Swapping Nanobody Residues Against a Fungal Protein

A lysine sits on one of the target's helices, beside a glutamate and a turn away from a tyrosine. The target is a leotiomyceta protein annotated as a Tat pathway signal sequence, and the binder is a nanobody. Every structure and binding effect here is computed, and none is measured.

Target: MVSNDTRFTGHPGPEWEQSIRELMEGTLIRISEDELKRSGSDSIPLKDGGYAAGLGVAHSLHCVKNIKQFLYHEHFYPDVDPMGEKFDYLRSHADHCLDFLRQGSMCHLDYSLYTVYWGERRKDIPTHHVPKVQKCVNWDKLHRWMVERAANTDMLVGP

Starting nanobody: QVQLQESGGGLVQPGGSLRLSCAASGSISGAIIVGWYRQAPGKQREQVATINNNGRAYYADSVKGRFTISRDNAKNTVYLQMNSLKPEDTAVYYCNALGEGWFGPLEDSWGQGTQVTVSS

Co-folded model of the target and the binder:
Amino acid sequence: MVSNDTRFTGHPGPEWEQSIRELMEGTLIRISEDELKRSGSDSIPLKDGGYAAGLGVAHSLHCVKNIKQFLYHEHFYPDVDPMGEKFDYLRSHADHCLDFLRQGSMCHLDYSLYTVYWGERRKDIPTHHVPKVQKCVNWDKLHRWMVERAANTDMLVGP
Amino acid sequence: QVQLQESGGGLVQPGGSLRLSCAASGSISGAIIVGWYRQAPGKQREQVATINNNGRAYYADSVKGRFTISRDNAKNTVYLQMNSLKPEDTAVYYCNALGEGWFGPLEDSWGQGTQVTVSS
């Protein structure tokens, strides 16, 4: 999507809070023993059966949320001293989130070309052509799958 | 999922001392930064002191030299020793713990607060 999605842009308010909460649903999911076996890994069992897991996109979305929260730190952390260690930690965490997203962008390369033309009003400043075709996953379908399997940390067995 | 409970508040004369405790119901050893905040009537809540998991402490200028924060991971407890108390220190004091969640999000936990009153 090339235009601003007002649910996720601008100063954070109740709409942003609701939208981000909904987006974060299903970041922890239940998987079956068969799914775990196919992953080639181990995981923590859940109280009502199955095992804990998460899709890689869940980490990326948490990073987006954390970066937004730091951009608006005066709103989210008004009582944190900007000269203190907690603020430095919050900044470093957001910076790490940016690097994680940078690495992801370089790993899952978008090969589409941006092309330019000389604009009518700003003839000495190049203007980008709007991309005509972009193929994306069906996020709504994937997200429903994630939400149907959602778990929470209270369900973890152990240590 | 850490639950925090403050204790040790009360009424004290100027120049007196109090020791606040913050007991955690879950493991606090995973908390990256724990700290004390205070809110006086009609004021914004402000950071008083923090301590990281390496034991490095930070203090607001208004309390430096008078307050000491410490952390006992074996007891799941954080302390604030408050000496040379002034009427300006009157506030509700809150404990806070910042840690990482399941997939790396930052999680804050707050206590319910304990009242400290320094009578003028």

Numbering runs sequentially along each chain, without an antibody scheme. Residues are the binder's unless marked as the target's. The starting nanobody, which has no reliable modelled pose, is the first working design.

Round 1. What does arginine in place of Tyr58 do in CDR2, where no contacts can yet be assigned? Result: predicted affinity is lower. The pose remains uncertain, so contacts cannot say why.

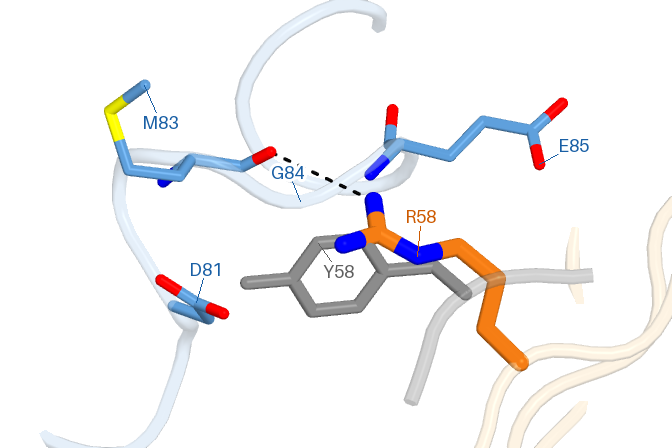
Arginine in place of Tyr58 near target Asp81 and Glu85, with the old side chain gray, the new orange and target residues blue. Dashes in these pictures mark polar contacts in a single prediction; the text follows the consensus of the predictions, so the two can differ.

Round 2. What about phenylalanine in place of Tyr58, with proline for Leu106 and arginine for Asp108 in CDR3? Result: a predicted loss. There is still no dependable pose to interpret.

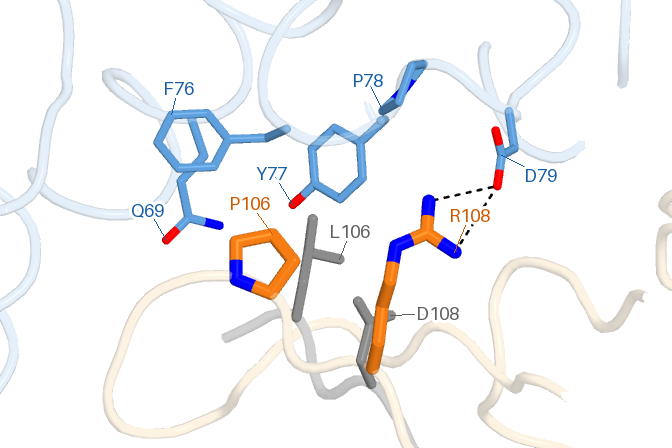
Proline for Leu106 and arginine for Asp108 near target Tyr77 and Asp79, with the old binder laid onto the new pose.

Round 3. How does glutamine fare in place of Pro105 in CDR3? Result: a large predicted gain, and this becomes the working design. A clear pose emerges, with Gln105 against target His62. Removing proline's ring probably frees the loop's backbone to fit the site.

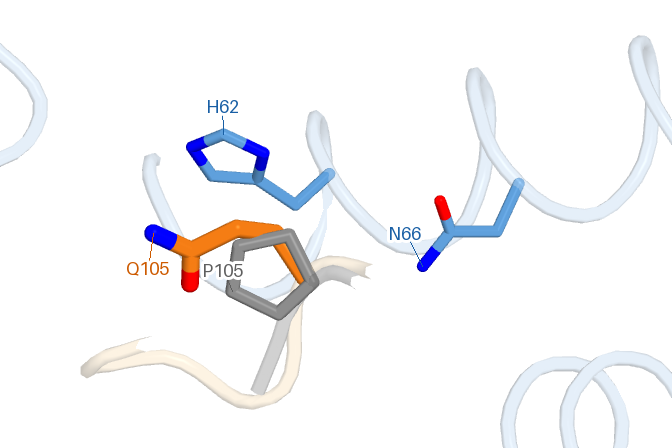
Glutamine in place of Pro105, with target His62 and Asn66.

Round 4. Leu106 rests on target His93. What happens with phenylalanine there? Result: computed binding goes down sharply. The ring also reaches target Tyr89 and Leu90, but Gln47, Leu98 and Trp110 lose their packing on target Asp81, Leu90 and Asp79, respectively. Its bulk may push the binder out of position.

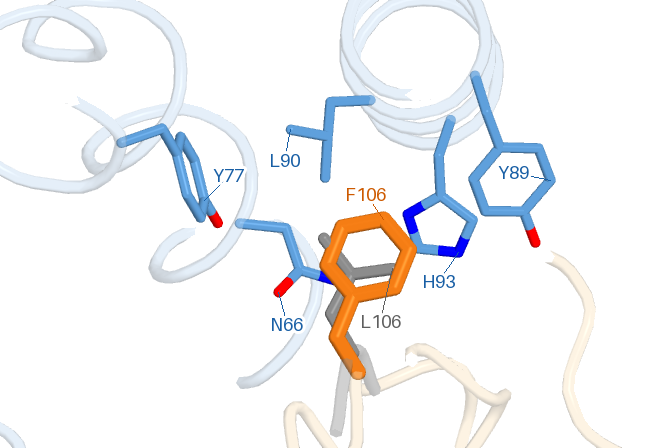
Phenylalanine in place of Leu106, with target Tyr89, Leu90 and His93.

Round 5. Tyr58 hydrogen-bonds to target Asp81 and touches target Met83 and Gly84, while Asp108 forms a salt bridge with target Lys86. What if they become arginine and serine, respectively? Result: predicted affinity is much lower, and the pose turns uncertain. Losing the charge pair may matter, though the swaps cannot be separated.

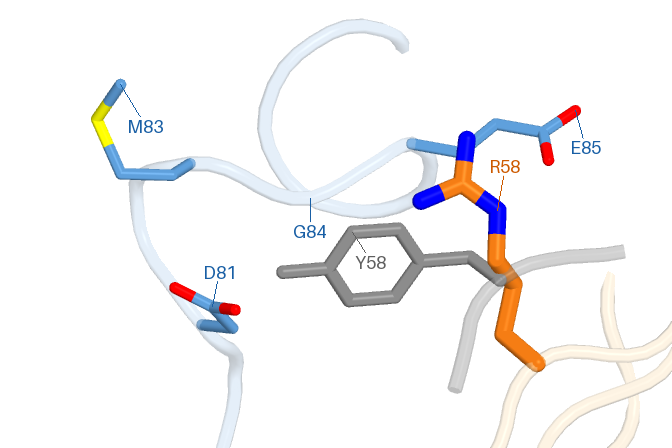
Arginine in place of Tyr58, with target Asp81, Met83 and Gly84.

Round 6. In CDR3, Glu100 hydrogen-bonds to target Tyr89 and His93, and Leu106 lies against the latter. How do aspartate in place of Glu100 and glutamate in place of Leu106 fare? Result: a large predicted loss, leaving no reliable pose. Burying a charge where leucine sat is one plausible cost.

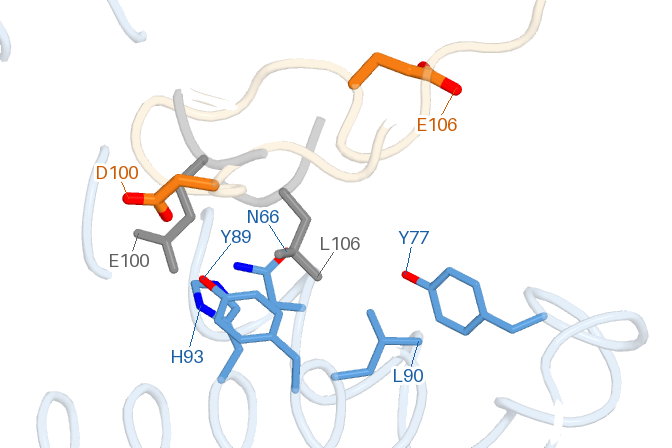
Aspartate for Glu100 and glutamate for Leu106 near target Tyr89 and His93, with the variant laid onto the earlier design's pose.

Round 7. CDR3's Phe103 touches target Thr27, Gly54, Ala58 and His62, and its backbone bonds to target His59. What follows from methionine there, plus glycine in place of Tyr58, the partner of target Asp81? Result: computed binding goes up, and both swaps are kept. Gly58 has no lasting contact, while Met103 fits against target Gly54, Ala58 and His59. Trp102 gains a hydrogen bond to target Thr27's backbone and Gln105 one to target His62, although bonds from Tyr37 to target Lys86 and Glu100 to target His93 disappear. Flexible methionine may let the loop settle, but neither swap is tested alone.

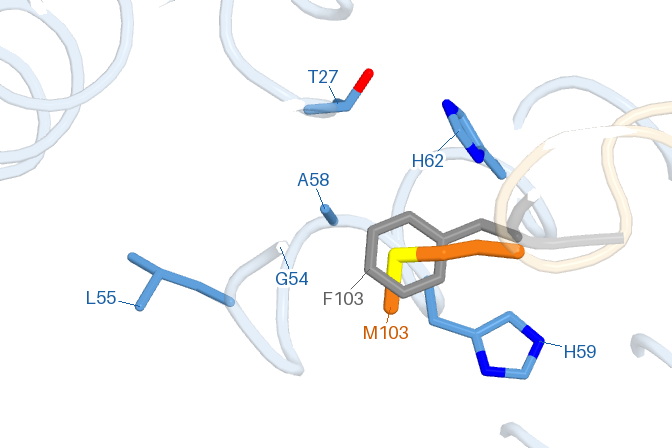
Methionine in place of Phe103, with target Gly54, Ala58 and His59.

Round 8. CDR3's Leu98 nestles among target Lys86, Tyr89 and Leu90, and Glu100 bonds to that tyrosine. What about phenylalanine in place of Leu98 and isoleucine in place of Glu100? Result: predicted affinity is far lower. Both keep their neighbors, but isoleucine cannot make the hydrogen bond, and Gln47 and Gln105 lose theirs too. Crowding and lost polarity may both contribute.

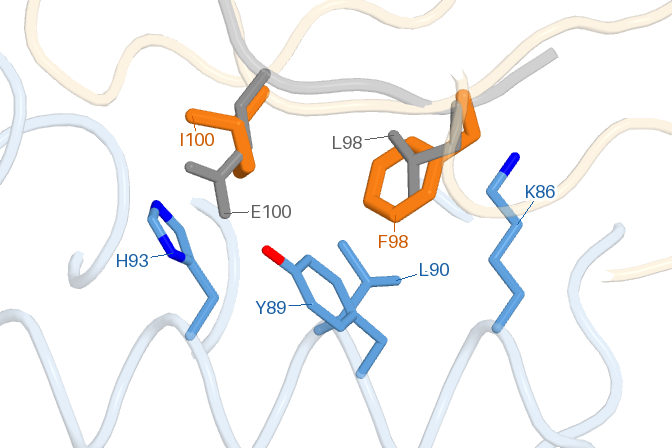
Phenylalanine for Leu98 and isoleucine for Glu100, with target Lys86, Tyr89 and His93.

Round 9. CDR2's Arg56 forms a salt bridge with target Glu85, as Asp108 does with target Lys86. What if they become serine and glutamine, with phenylalanine again replacing Leu98 beside target Tyr89? Result: a predicted loss. Ser56 falls out of contact, Phe98 packs as leucine did, and Gln108 and Tyr37 hydrogen-bond to target Lys86. Neutral bonds probably do not make up for two charge pairs.

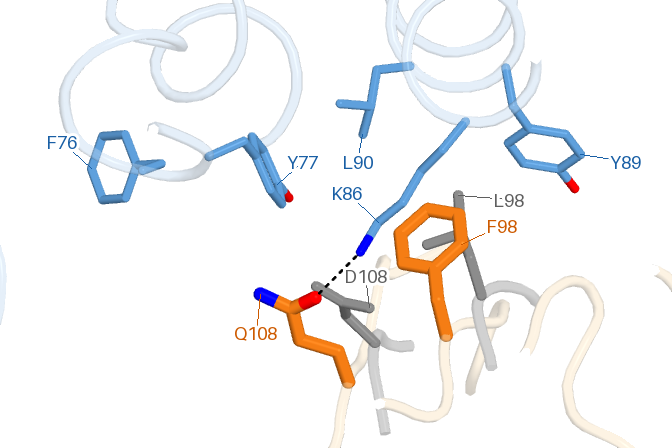
Phenylalanine for Leu98 and glutamine for Asp108, with target Lys86, Tyr89 and Leu90.

Round 10. Met103 lies by target Ala58, Gln105 bonds to target His62, and Leu106 touches target His93. How does phenylalanine fare in place of Met103, with isoleucine at both other positions? Result: computed binding goes down. Phe103 keeps methionine's partners and Ile106 adds target Tyr89 and Leu90, but the hydrogen bonds from position 105 and from Trp102 to target Thr27 vanish. These stiffer side chains may shift the loop.

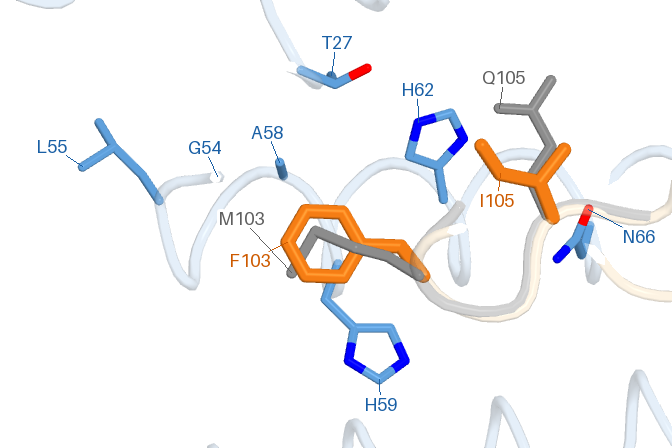
Phenylalanine for Met103 and isoleucine for Gln105, with target Ala58, His59 and His62.

Round 11. What does isoleucine alone do in place of Glu100, which bonds to target Tyr89 and touches target His93? Result: predicted affinity is lower. Ile100 touches both without bonding, and Trp102 and Gln105 each lose a hydrogen bond. This spot seems to prefer a polar residue, and the steeper fall in round 8 suggests that Phe98 adds its own cost.

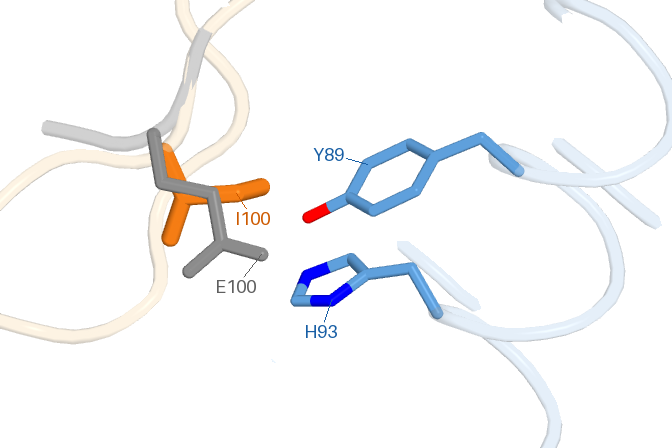
Isoleucine in place of Glu100, with target Tyr89 and His93.

Round 12. CDR2's Asn52 hydrogen-bonds to target Glu85, while CDR3's Asn96 and Asp108 hold target Lys86. What comes of serine for Asn52, histidine for Asn96 and leucine for Asp108? Result: a large predicted loss, with no trustworthy pose. Disturbing three partners of these charged residues at once is the likely reason.

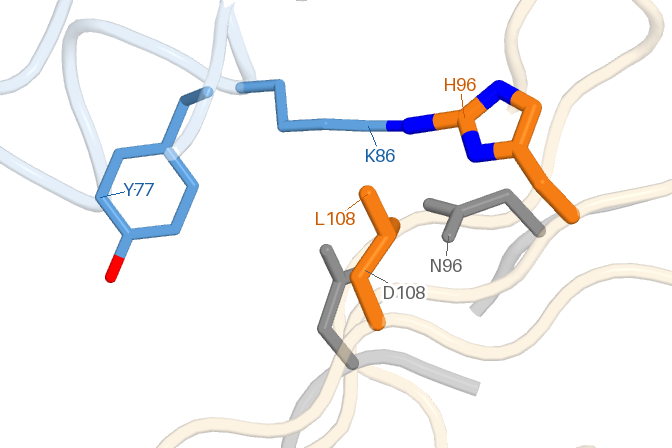
Histidine for Asn96 and leucine for Asp108, with target Tyr77 and Lys86.

Round 13. CDR1's Ile32 leans on target Tyr89, Glu100's bonding partner. What about leucine in place of Ile32 and aspartate in place of Glu100? Result: predicted affinity is about the same, so the working design stands. Leu32 still touches the tyrosine, and Asp100 still bonds to it. The shorter acid is tolerated here, which casts suspicion on Glu106 in round 6.

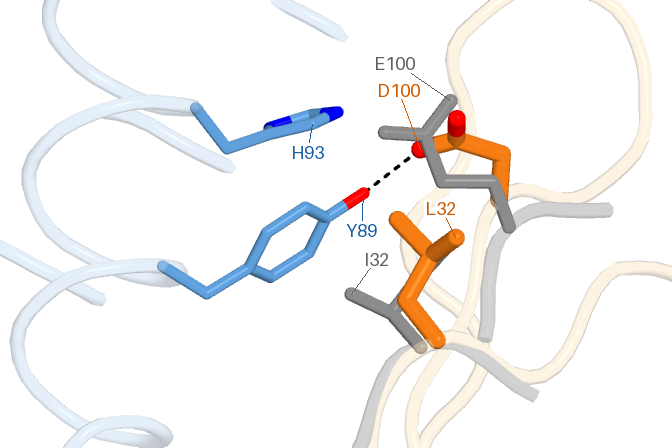
Leucine for Ile32 and aspartate for Glu100, with target Tyr89 and His93.

Round 14. Ile32 touches target Tyr89, Ile33 covers target Glu85 and Lys86, and Gln105 bonds to target His62. What happens with alanine for Ile32, valine for Ile33 and alanine for Gln105? Result: a predicted gain, and all three are carried forward. Both alanines keep their neighbors, Val33 adds target Tyr89, and Met103's backbone now bonds to target His62. Glu100 lets go of target Tyr89, so that bond appears dispensable. Smaller side chains may allow a closer fit, though the credit cannot be divided.

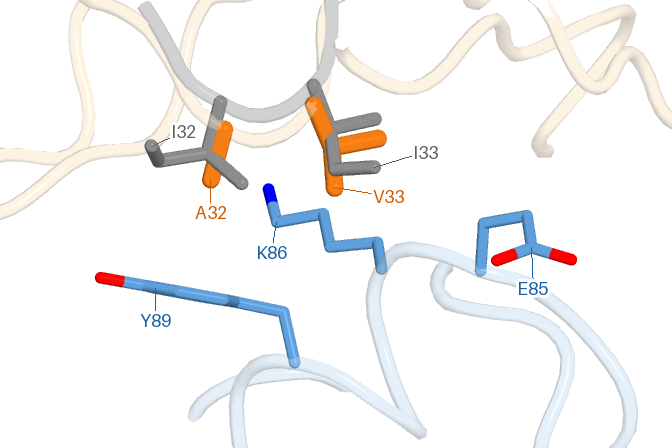
Alanine for Ile32 and valine for Ile33, with target Glu85, Lys86 and Tyr89.

Round 15. Val33 lies over target Glu85, Lys86 and Tyr89, Ala105 meets target His62, and Asp108 pairs with target Lys86. What if they become proline, tyrosine and serine, in that order? Result: computed binding goes down steeply, and the pose is no longer reliable. A constrained backbone, a bulky ring or the missing salt bridge could each be responsible.

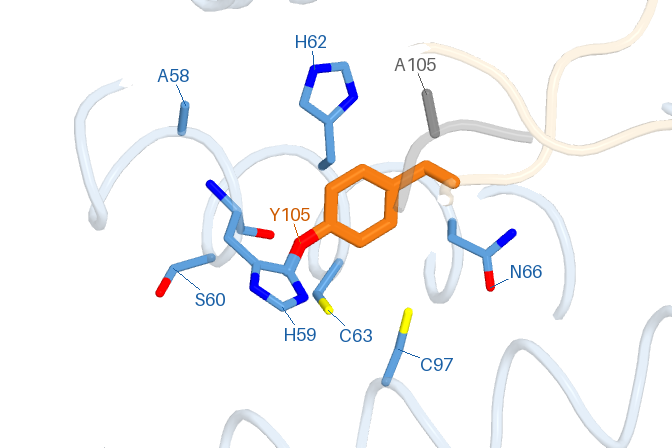
Tyrosine in place of Ala105, with target His59, His62 and Asn66.

Round 16. Leu98 packs by target Leu90, Met103 by target His59, and Ala105 by target His62. How does glutamine fare in place of Leu98, with histidine at the other two? Result: predicted affinity is much lower, and no clear pose survives. These snug positions may favor nonpolar or smaller side chains.

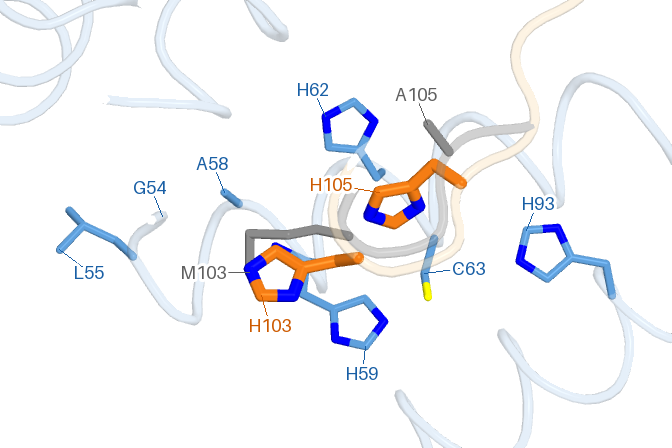
Histidine for both Met103 and Ala105, with target Ala58, His59 and His62.

Round 17. What does serine do in place of Ala105, against target His62? Result: computed binding is essentially unchanged, and alanine stays. Serine keeps the contact, and its hydroxyl apparently adds little.

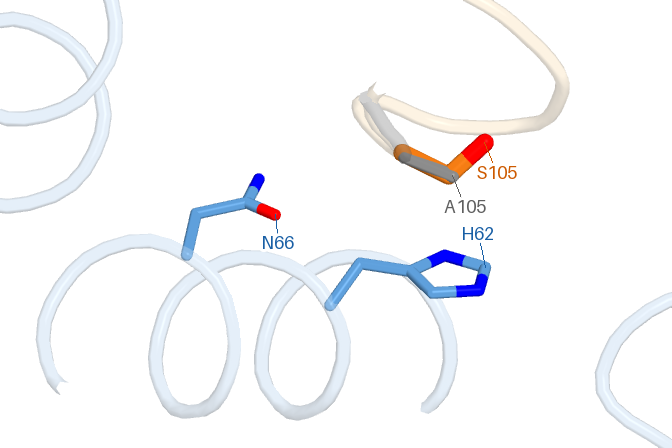
Serine in place of Ala105, with target His62 and Asn66.

The best design is that of round 14, with predicted affinity far above the start and a confidently modelled interface. It carries Ala32, Val33, Gly58, Met103 and Ala105.

Final nanobody: QVQLQESGGGLVQPGGSLRLSCAASGSISGAAVVGWYRQAPGKQREQVATINNNGRAGYADSVKGRFTISRDNAKNTVYLQMNSLKPEDTAVYYCNALGEGWMGALEDSWGQGTQVTVSS

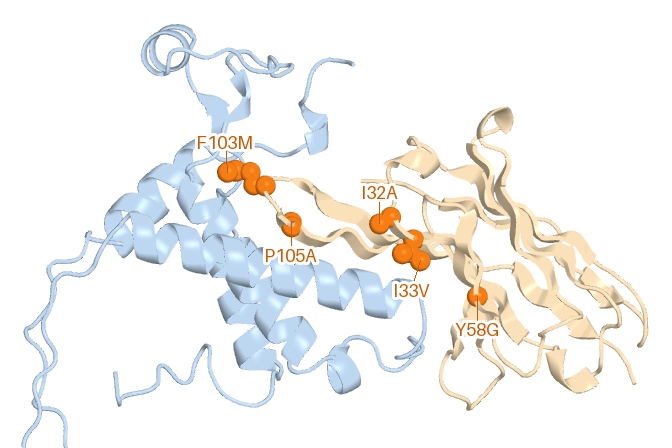
The final complex, with the target pale blue, the binder pale orange and side chains that differ from the start as orange spheres.

What does this target want? The predictions favor charged and polar partners for its exposed charges: Asp108 and Asn96 for target Lys86, Arg56 and Asn52 for target Glu85, and framework Arg45 for target Asp79. Around target Tyr89 they favor modest nonpolar side chains, namely Ala32, Val33 and Leu98, with an acid retained at 100.

At the tip of CDR3, the favored arrangement has Trp102 against target Thr27 and Leu28, Met103 over target Gly54, Ala58 and His59, and Leu106 by target Asn66 and His93. A small residue suffices at 105, while the loop's backbone bonds to target His62 and Asn66.

The clearest things to avoid are proline at 105, phenylalanine at 106 and isoleucine at 100. Every variant that removes Asp108 or replaces Leu98 also shows a predicted loss, though always alongside other swaps.